Biochemist: The target is a DUF4180 domain-containing protein from Labedella.

Its sequence: MESITYGENTVLLVDELGGALSTPDDATTLLEAAFSEHATVVAVPVGRFDPLFFDLSTGFAGEFLQKFVTYRIAIAIVGDISETIAGSAALSAFVVESNRGAHVWFVPDVSAIESLVGRLDPR

The starting minibinder: MKVKAKFVIRDGKRVLKKLELSEEDRKRLRALIKAALEDGIDPEKHIHLFGFAIFRVATGDEEEIELRNEIIREVIEEVREELRRQ

Backbone model:
Amino acid sequence: MESITYGENTVLLVDELGGALSTPDDATTLLEAAFSEHATVVAVPVGRFDPLFFDLSTGFAGEFLQKFVTYRIAIAIVGDISETIAGSAALSAFVVESNRGAHVWFVPDVSAIESLVGRLDPR
Amino acid sequence: MKVKAKFVIRDGKRVLKKLELSEEDRKRLRALIKAALEDGIDPEKHIHLFGFAIFRVATGDEEEIELRNEIIREVIEEVREELRRQ
Repeated sequence: MESITYGENTVLLVDELGGALSTPDDATTLLEAAFSEHATVVAVPVGRFDPLFFDLSTGFAGEFLQKFVTYRIAIAIVGDISETIAGSAALSAFVVESNRGAHVWFVPDVSAIESLVGRLDPR
Repeated sequence: MKVKAKFVIRDGKRVLKKLELSEEDRKRLRALIKAALEDGIDPEKHIHLFGFAIFRVATGDEEEIELRNEIIREVIEEVREELRRQ
């Protein structure tokens, strides 16, 4: 995994290729890597998630994402989700509201993260 | 307009005592809950998503999360009652 630094914020870049993130406990592996790299943000390519992540009826996304929020590490989900959210009123509404905050971001590409790190609390 | 939070000092540490939702944020939360119901999803399955989408505090500490979730459950019941009357 590579990283990018914006001032005091380090963004851990999860590789686009790899095993599917399919359980909330997979968040623990990413968080361990983030702590090792002293990251404040983890950027995850959208394709790394098992498709059930976006099926909100499973509860998977909430449990997975809450682990990042608990440890005060932001997570950015990177890629085009336009077709995914078009089929879900719940997911569409969540994406809009989540992007207003400082915990979970849905962005088209990694470069969008630079403008968002200013929302993070100083460590 | 914003989440209202009161803290007390216990053992030299801030502890969240009270949490209230502004009218604007309560409206947003209702909209999120209605969207889940529109999709046929039990809003309880979304409780964490509602939490960190709407609340800027009470997001990491287990006690804070439970205070947050109790408010969300109250709003879920309000929305369900509203829809039953329609």

All the structures and changes in binding we discuss are computed predictions, and none is a measurement.

With the starting design as our template, what comes of leucine in place of Ala36 and threonine in place of Ile41?

Structural biologist: That variant is predicted to bind worse. In the binder's first helix, Ala36 only grazes the target's Ala90, whereas leucine rests against both Ala90 and Leu56. In the following loop, threonine keeps the isoleucine's contact with target Ser57 but loses Leu56. Binder Asp39 also loses a hydrogen bond to the backbone of target Ala89, so the added bulk may unsettle its neighbours.

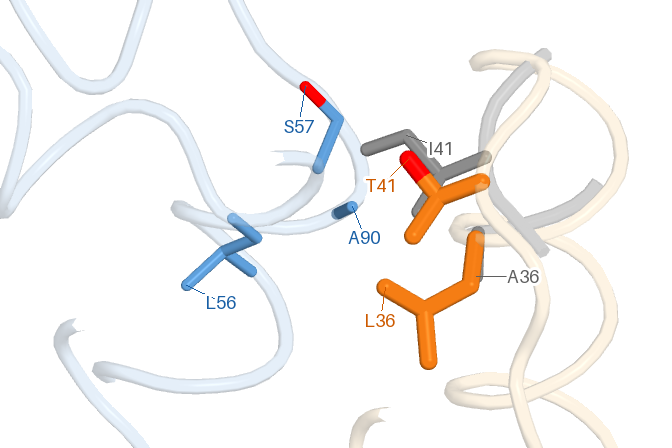
Threonine in place of Ile41 and leucine in place of Ala36, with old side chains gray, new ones orange, and target Leu56, Ser57 and Ala90 blue. Each close-up shows one of several predicted models, with close polar atoms joined by dashes; some don't hold up in repeat predictions, and the text doesn't count them.

Biochemist: What about phenylalanine in place of Ile41, tyrosine in place of Phe52 and aspartate in place of Arg56?

Structural biologist: Predicted binding is far worse. Phe41 keeps the isoleucine's partners, but Tyr52, in the second helix, loses target Gln66, Phe94 and His103, perhaps because its hydroxyl suits that largely nonpolar patch poorly. In the next loop, Asp56 hydrogen-bonds to target His103, whereas arginine bonds to the backbone of target Arg100. The blame can't be divided among the three.

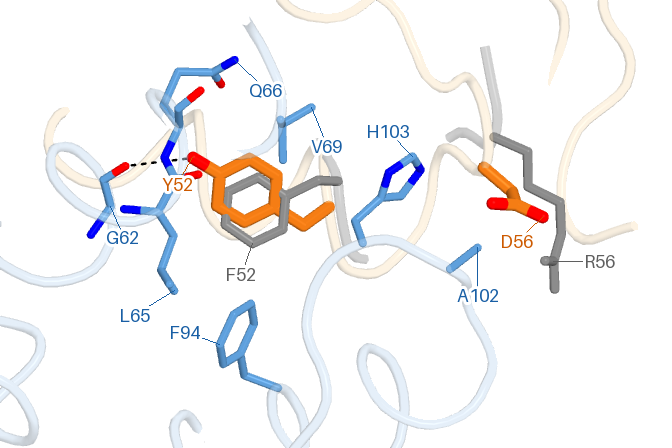
Tyrosine in place of Phe52 and aspartate in place of Arg56, with target Leu65, Gln66, Val69, Phe94 and His103.

Biochemist: And histidine in place of Asp39, with methionine in place of Ala53?

Structural biologist: This one is predicted to bind far worse, and no reliable bound structure emerges. In the template's first helix, Asp39 hydrogen-bonds to target Ser88 and the backbone of Ala89 and Ala90. Ala53, in the second helix, sits against target Phe94 and Glu97. Histidine may break those bonds, or methionine may be too large.

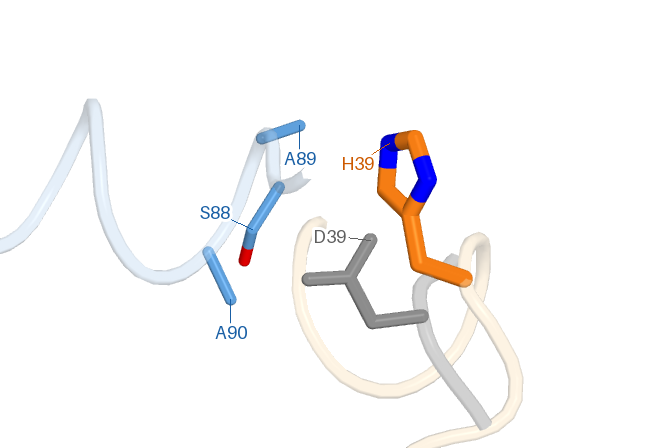
Histidine in place of Asp39, beside target Ser88, Ala89 and Ala90.

Biochemist: Suppose we have glycine in place of Arg28, valine in place of Ala35 and alanine in place of Lys45.

Structural biologist: The prediction is far worse binding, with the binder's placement uncertain. In the template's first helix, Arg28 lies against target Glu97 and Ala35 against target Ala89, while loop residue Lys45 hardly reaches the target. Glycine and valine both favor a helix less than the residues they replace, which could contribute.

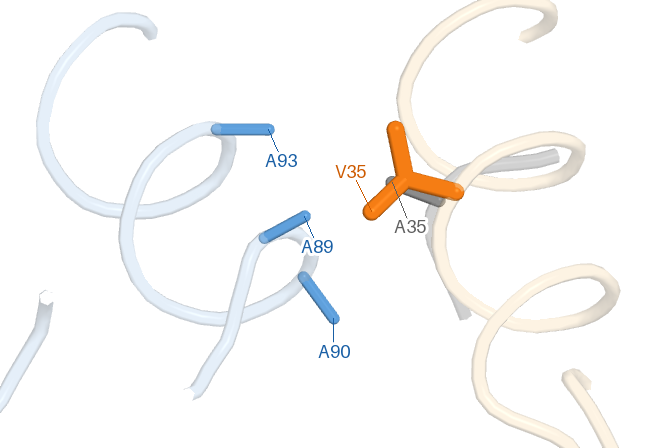
Valine in place of Ala35, near target Ala89, Ala90 and Ala93.

Biochemist: How does isoleucine in place of Leu32 fare alongside tyrosine in place of His46?

Structural biologist: That variant is predicted to bind worse. Ile32, in the first helix, keeps the contacts with target Ala93 and Glu97. In the second helix, His46 leans on target Leu56, and tyrosine adds hydrogen bonds to the target backbone at Leu56, Ser57 and Gly59. However, binder Asp39 and His48 lose some packing, which may outweigh the new bonds.

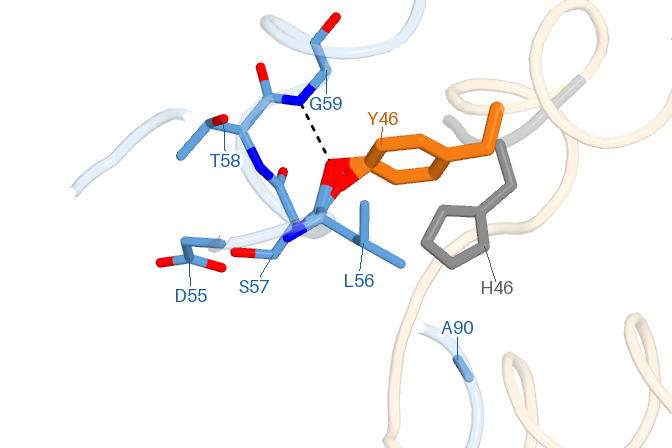
Tyrosine in place of His46, with target Leu56, Ser57 and Gly59.

Biochemist: What of methionine in place of Arg28, histidine in place of Lys45 and serine in place of Ala53?

Structural biologist: Binding is predicted to be much worse, and the complex is too uncertain to read contacts from. Methionine removes a positive charge near target Glu97, and serine puts a hydroxyl where alanine meets target Phe94. Either could be costly, and I can't exclude the histidine.

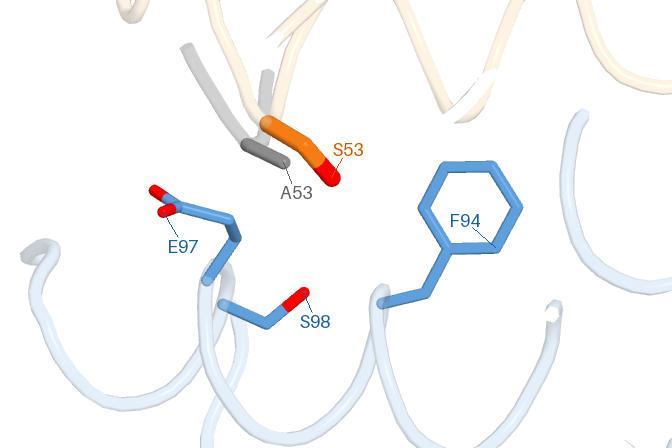
Serine in place of Ala53, beside target Phe94, Glu97 and Ser98.

Biochemist: And glutamate in place of both Arg28 and Lys45?

Structural biologist: The variant is predicted to bind far worse. Binder Arg28 sits against the target's Glu97 and near its like-charged Arg100. Glutamate forms a salt bridge with that arginine but brings a negative charge up to Glu97. Glu45 loses the lysine's faint contacts, and binder Leu32 parts from target Glu97. Repulsion may cost more than the salt bridge returns.

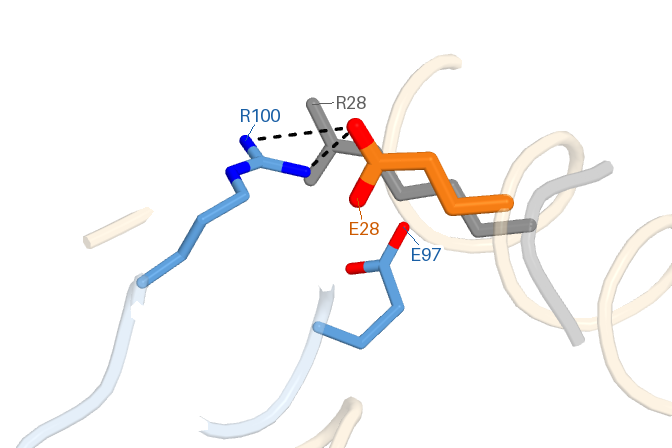
Glutamate in place of Arg28, with target Glu97 and Arg100.

Biochemist: Take isoleucine in place of Leu32, arginine in place of Ala35 and leucine in place of Arg56.

Structural biologist: Far worse binding is predicted, without a dependable docked arrangement. Arginine may be too long for the spot where Ala35 meets target Ala89, and a leucine side chain cannot make the hydrogen bond from binder Arg56 to the backbone of target Arg100. Isoleucine's share is unknown.

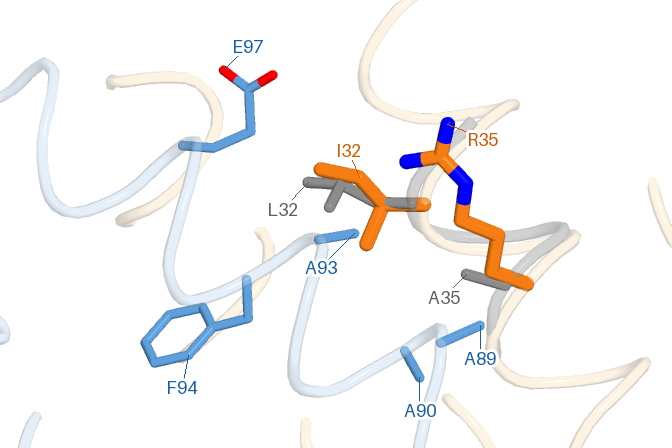
Isoleucine in place of Leu32 and arginine in place of Ala35, with target Ala89, Ala93 and Glu97.

Biochemist: What happens with proline in place of Leu32 and leucine in place of Asp39?

Structural biologist: It is predicted to bind far worse, and where it would sit is unclear. Proline could distort the first helix where Leu32 meets target Ala93 and Glu97. Leucine is roughly aspartate's shape but cannot supply its hydrogen bonds.

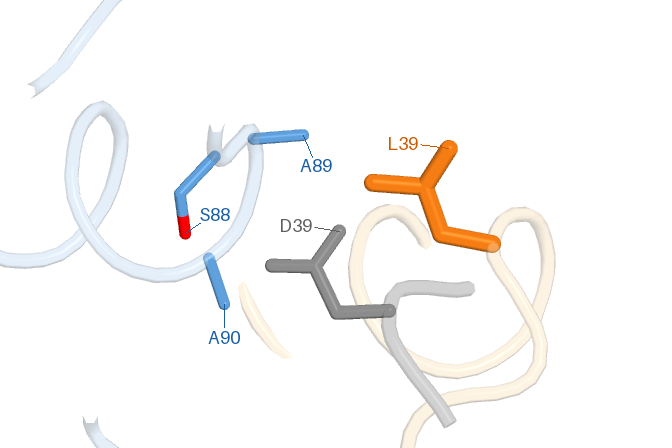
Leucine in place of Asp39, near target Ser88, Ala89 and Ala90.

Biochemist: How about arginine in place of Lys4, serine in place of Asp25 and glutamate in place of Ala58?

Structural biologist: This variant is predicted to bind better, and it becomes the template with all three replacements. Positions 4, in a loop, and 25, in the first helix, have no lasting target contact before or after. Nor does loop residue Ala58, but Glu58 hydrogen-bonds through its backbone to target Arg72, despite lying near the like-charged target Asp121. Binder Thr59 meanwhile loses its backbone bond to target Gln66. The loop may settle more favorably, though no single replacement can take the credit.

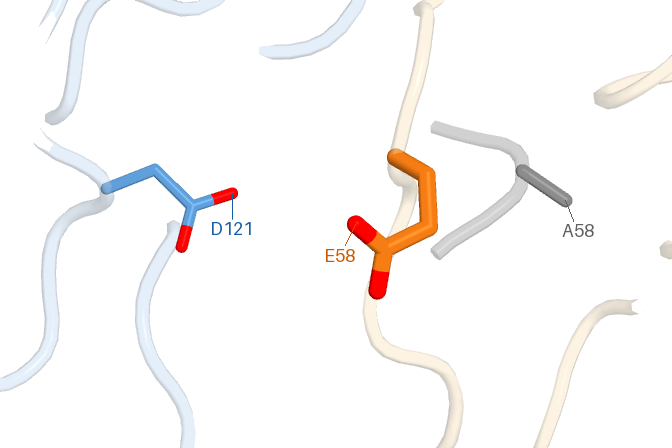
Glutamate in place of Ala58, near target Asp121, with the old binder overlaid on the new pose.

Biochemist: On that template, what about leucine in place of His46, threonine in place of His48 and phenylalanine in place of Leu49?

Structural biologist: Together they make predicted binding worse. All lie in the second helix. Phe49 keeps the leucine's target partners, Leu56, Ala61, Gly62 and Phe94. The other two still touch the target, but His46's hydrogen bond to the backbone of target Leu56 and His48's to target Gln66 are gone, which may explain the decline.

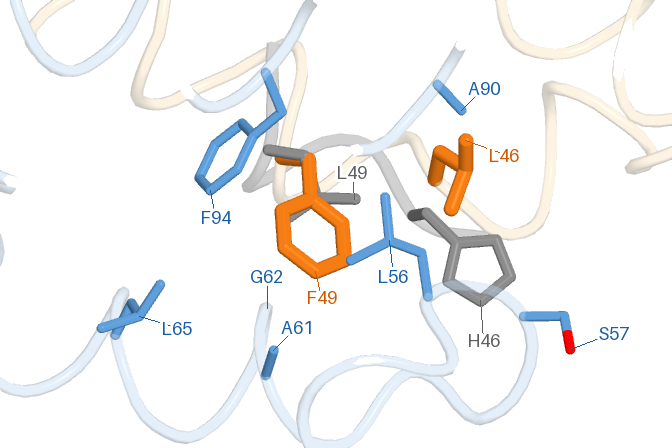
Phenylalanine in place of Leu49 and leucine in place of His46, with target Leu56, Ala61, Gly62 and Phe94.

Biochemist: And phenylalanine in place of Ala35, with valine in place of Leu49?

Structural biologist: That variant is predicted to bind far worse. Phe35 reaches beyond target Ala89 to Ala90 and Ala93, while binder Asp39 loses its packing against Ala89 and Ala90, suggesting that the ring crowds it. Val49 retains only target Phe94, letting go of Leu56, Ala61 and Gly62. Either replacement could be responsible.

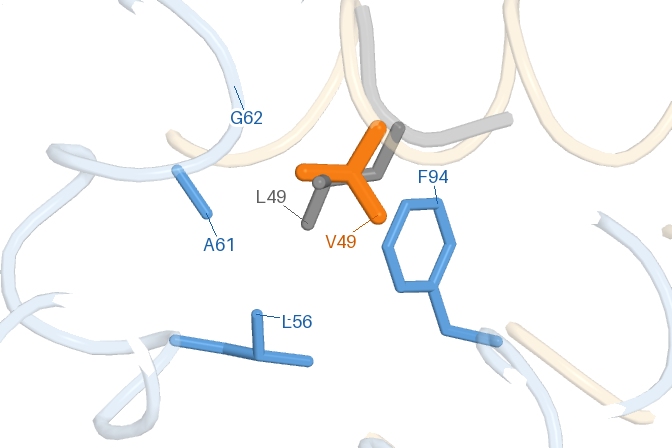
Valine in place of Leu49, with target Leu56, Ala61, Gly62 and Phe94.

Biochemist: What does isoleucine in place of Asp39 do alone?

Structural biologist: It makes predicted binding far worse, leaving no trustworthy complex. Here the effect belongs to one position. Aspartate's carboxylate suits the target's Ser88 and the backbone of Ala89 and Ala90, where a helix begins and amide groups typically need partners. It probably caps that helix, which a hydrocarbon side chain cannot do.

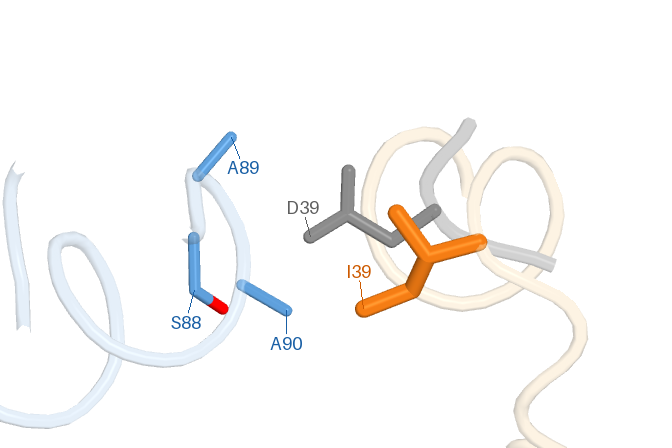
Isoleucine in place of Asp39, beside target Ser88, Ala89 and Ala90.

Biochemist: Consider threonine in place of Asp39, aspartate in place of Ile54 and glutamate in place of Thr59.

Structural biologist: The variant is predicted to bind much worse, and its position on the target is unresolved. Threonine is polar, but uncharged and probably too short to stand in for Asp39. In the second helix, Ile54 touches target Glu97, so aspartate there risks repulsion. Loop residue Thr59 only brushes target Thr70 and Arg72, leaving its part unclear.

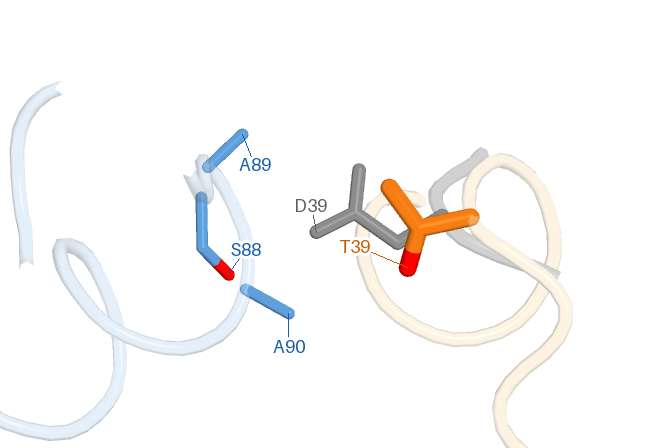
Threonine in place of Asp39, with target Ser88, Ala89 and Ala90.

Biochemist: What about valine in place of Lys18 and isoleucine in place of Phe52?

Structural biologist: Better binding is predicted, and both join the template. Position 18, on the second strand, has no persistent target contact either way. Ile52 keeps the target's nonpolar Leu65, Val69, Phe94 and Val104 while giving up Gly62, Gln66 and His103, and binder Arg28 gains a salt bridge with target Glu97. The smaller side chain may fit the hydrophobic patch more comfortably, although valine, which favors strands, could also help.

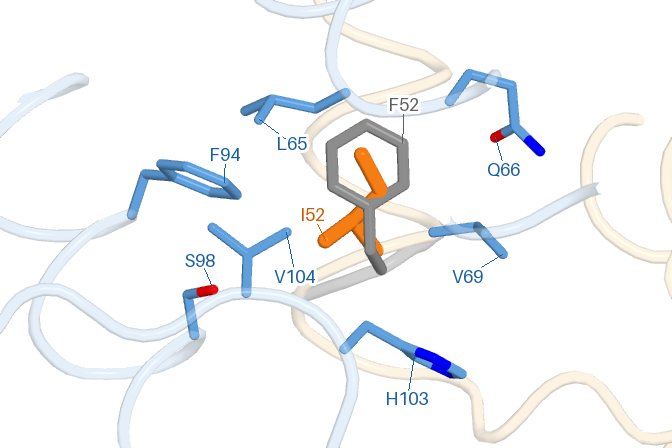
Isoleucine in place of Phe52, among target Leu65, Val69, Phe94 and Val104.

Biochemist: And leucine in place of Gly60?

Structural biologist: That is predicted to bind worse. The loop glycine skims target Val69 and Thr70, and leucine skims only Thr70. Elsewhere, binder Arg56 loses a hydrogen bond to the backbone of target Arg119 and comes close to the target's like-charged Arg100. The loop's shape may depend on glycine's flexibility.

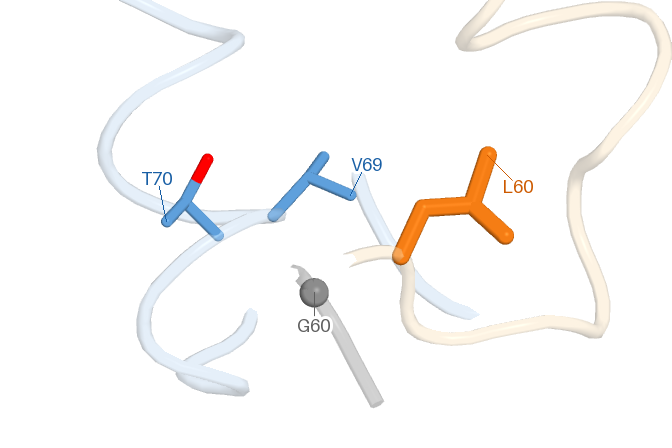
Leucine in place of Gly60, near target Val69 and Thr70.

Biochemist: What comes of proline in place of Leu49?

Structural biologist: The variant is predicted to bind better and becomes the template. Proline keeps target Gly62 and Phe94 but releases Leu56 and Ala61. Binder Ile41 picks up target Leu56, while binder Asp39 and Ile52 gain packing against target Ala90 and Gln66, respectively. Proline is often tolerated early in a helix, and its compact ring may let its neighbours settle closer.

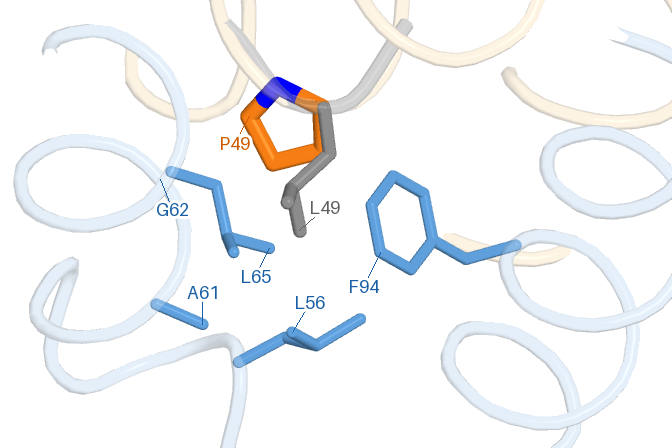
Proline in place of Leu49, with target Leu56, Ala61, Gly62 and Phe94.

Biochemist: Which design comes out best overall?

Structural biologist: That last variant, which is predicted to bind far better than the start. It carries the replacements Arg4, Val18, Ser25, Pro49, Ile52 and Glu58.

Its sequence: MKVRAKFVIRDGKRVLKVLELSEESRKRLRALIKAALEDGIDPEKHIHPFGIAIFRVETGDEEEIELRNEIIREVIEEVREELRRQ

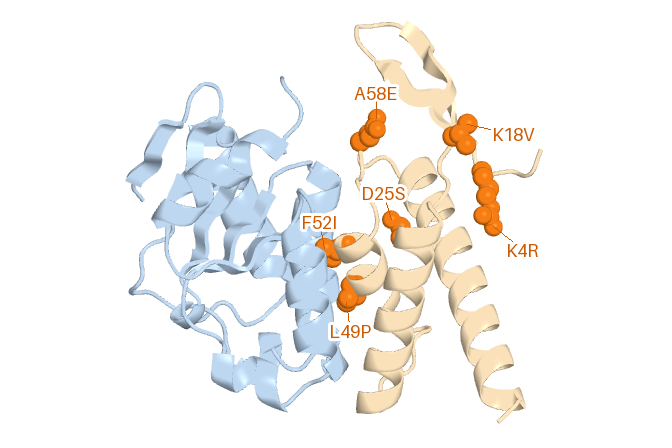
The whole final complex, with the target pale blue, the binder pale orange and the side chains that differ from the start as orange spheres.

Biochemist: So what does this target want from a binder?

Structural biologist: The predictions favor aspartate at binder position 39, hydrogen-bonding to target Ser88 and the backbone of Ala89 and Ala90. They favor compact nonpolar side chains at 49, 52 and 53, here proline, isoleucine and alanine, around target Phe94 and the neighbouring hydrophobic patch. Along the target helix from Ala89 to Glu97, they favor keeping the binder's small Ala35, nonpolar Leu32 and positive Arg28, though these change only in combination with other positions. The same caution applies to keeping His46 and His48.

The favored binder loop offers backbone hydrogen bonds to target His103 and Arg72, pairs its Arg56 with target Asp121, and keeps Gly60. The predictions argue against replacing Asp39 or putting leucine at 60 and, more tentatively, against bulk at 35 or 36 and negative charge beside target Glu97. They often disfavor new contacts that come at the expense of existing ones.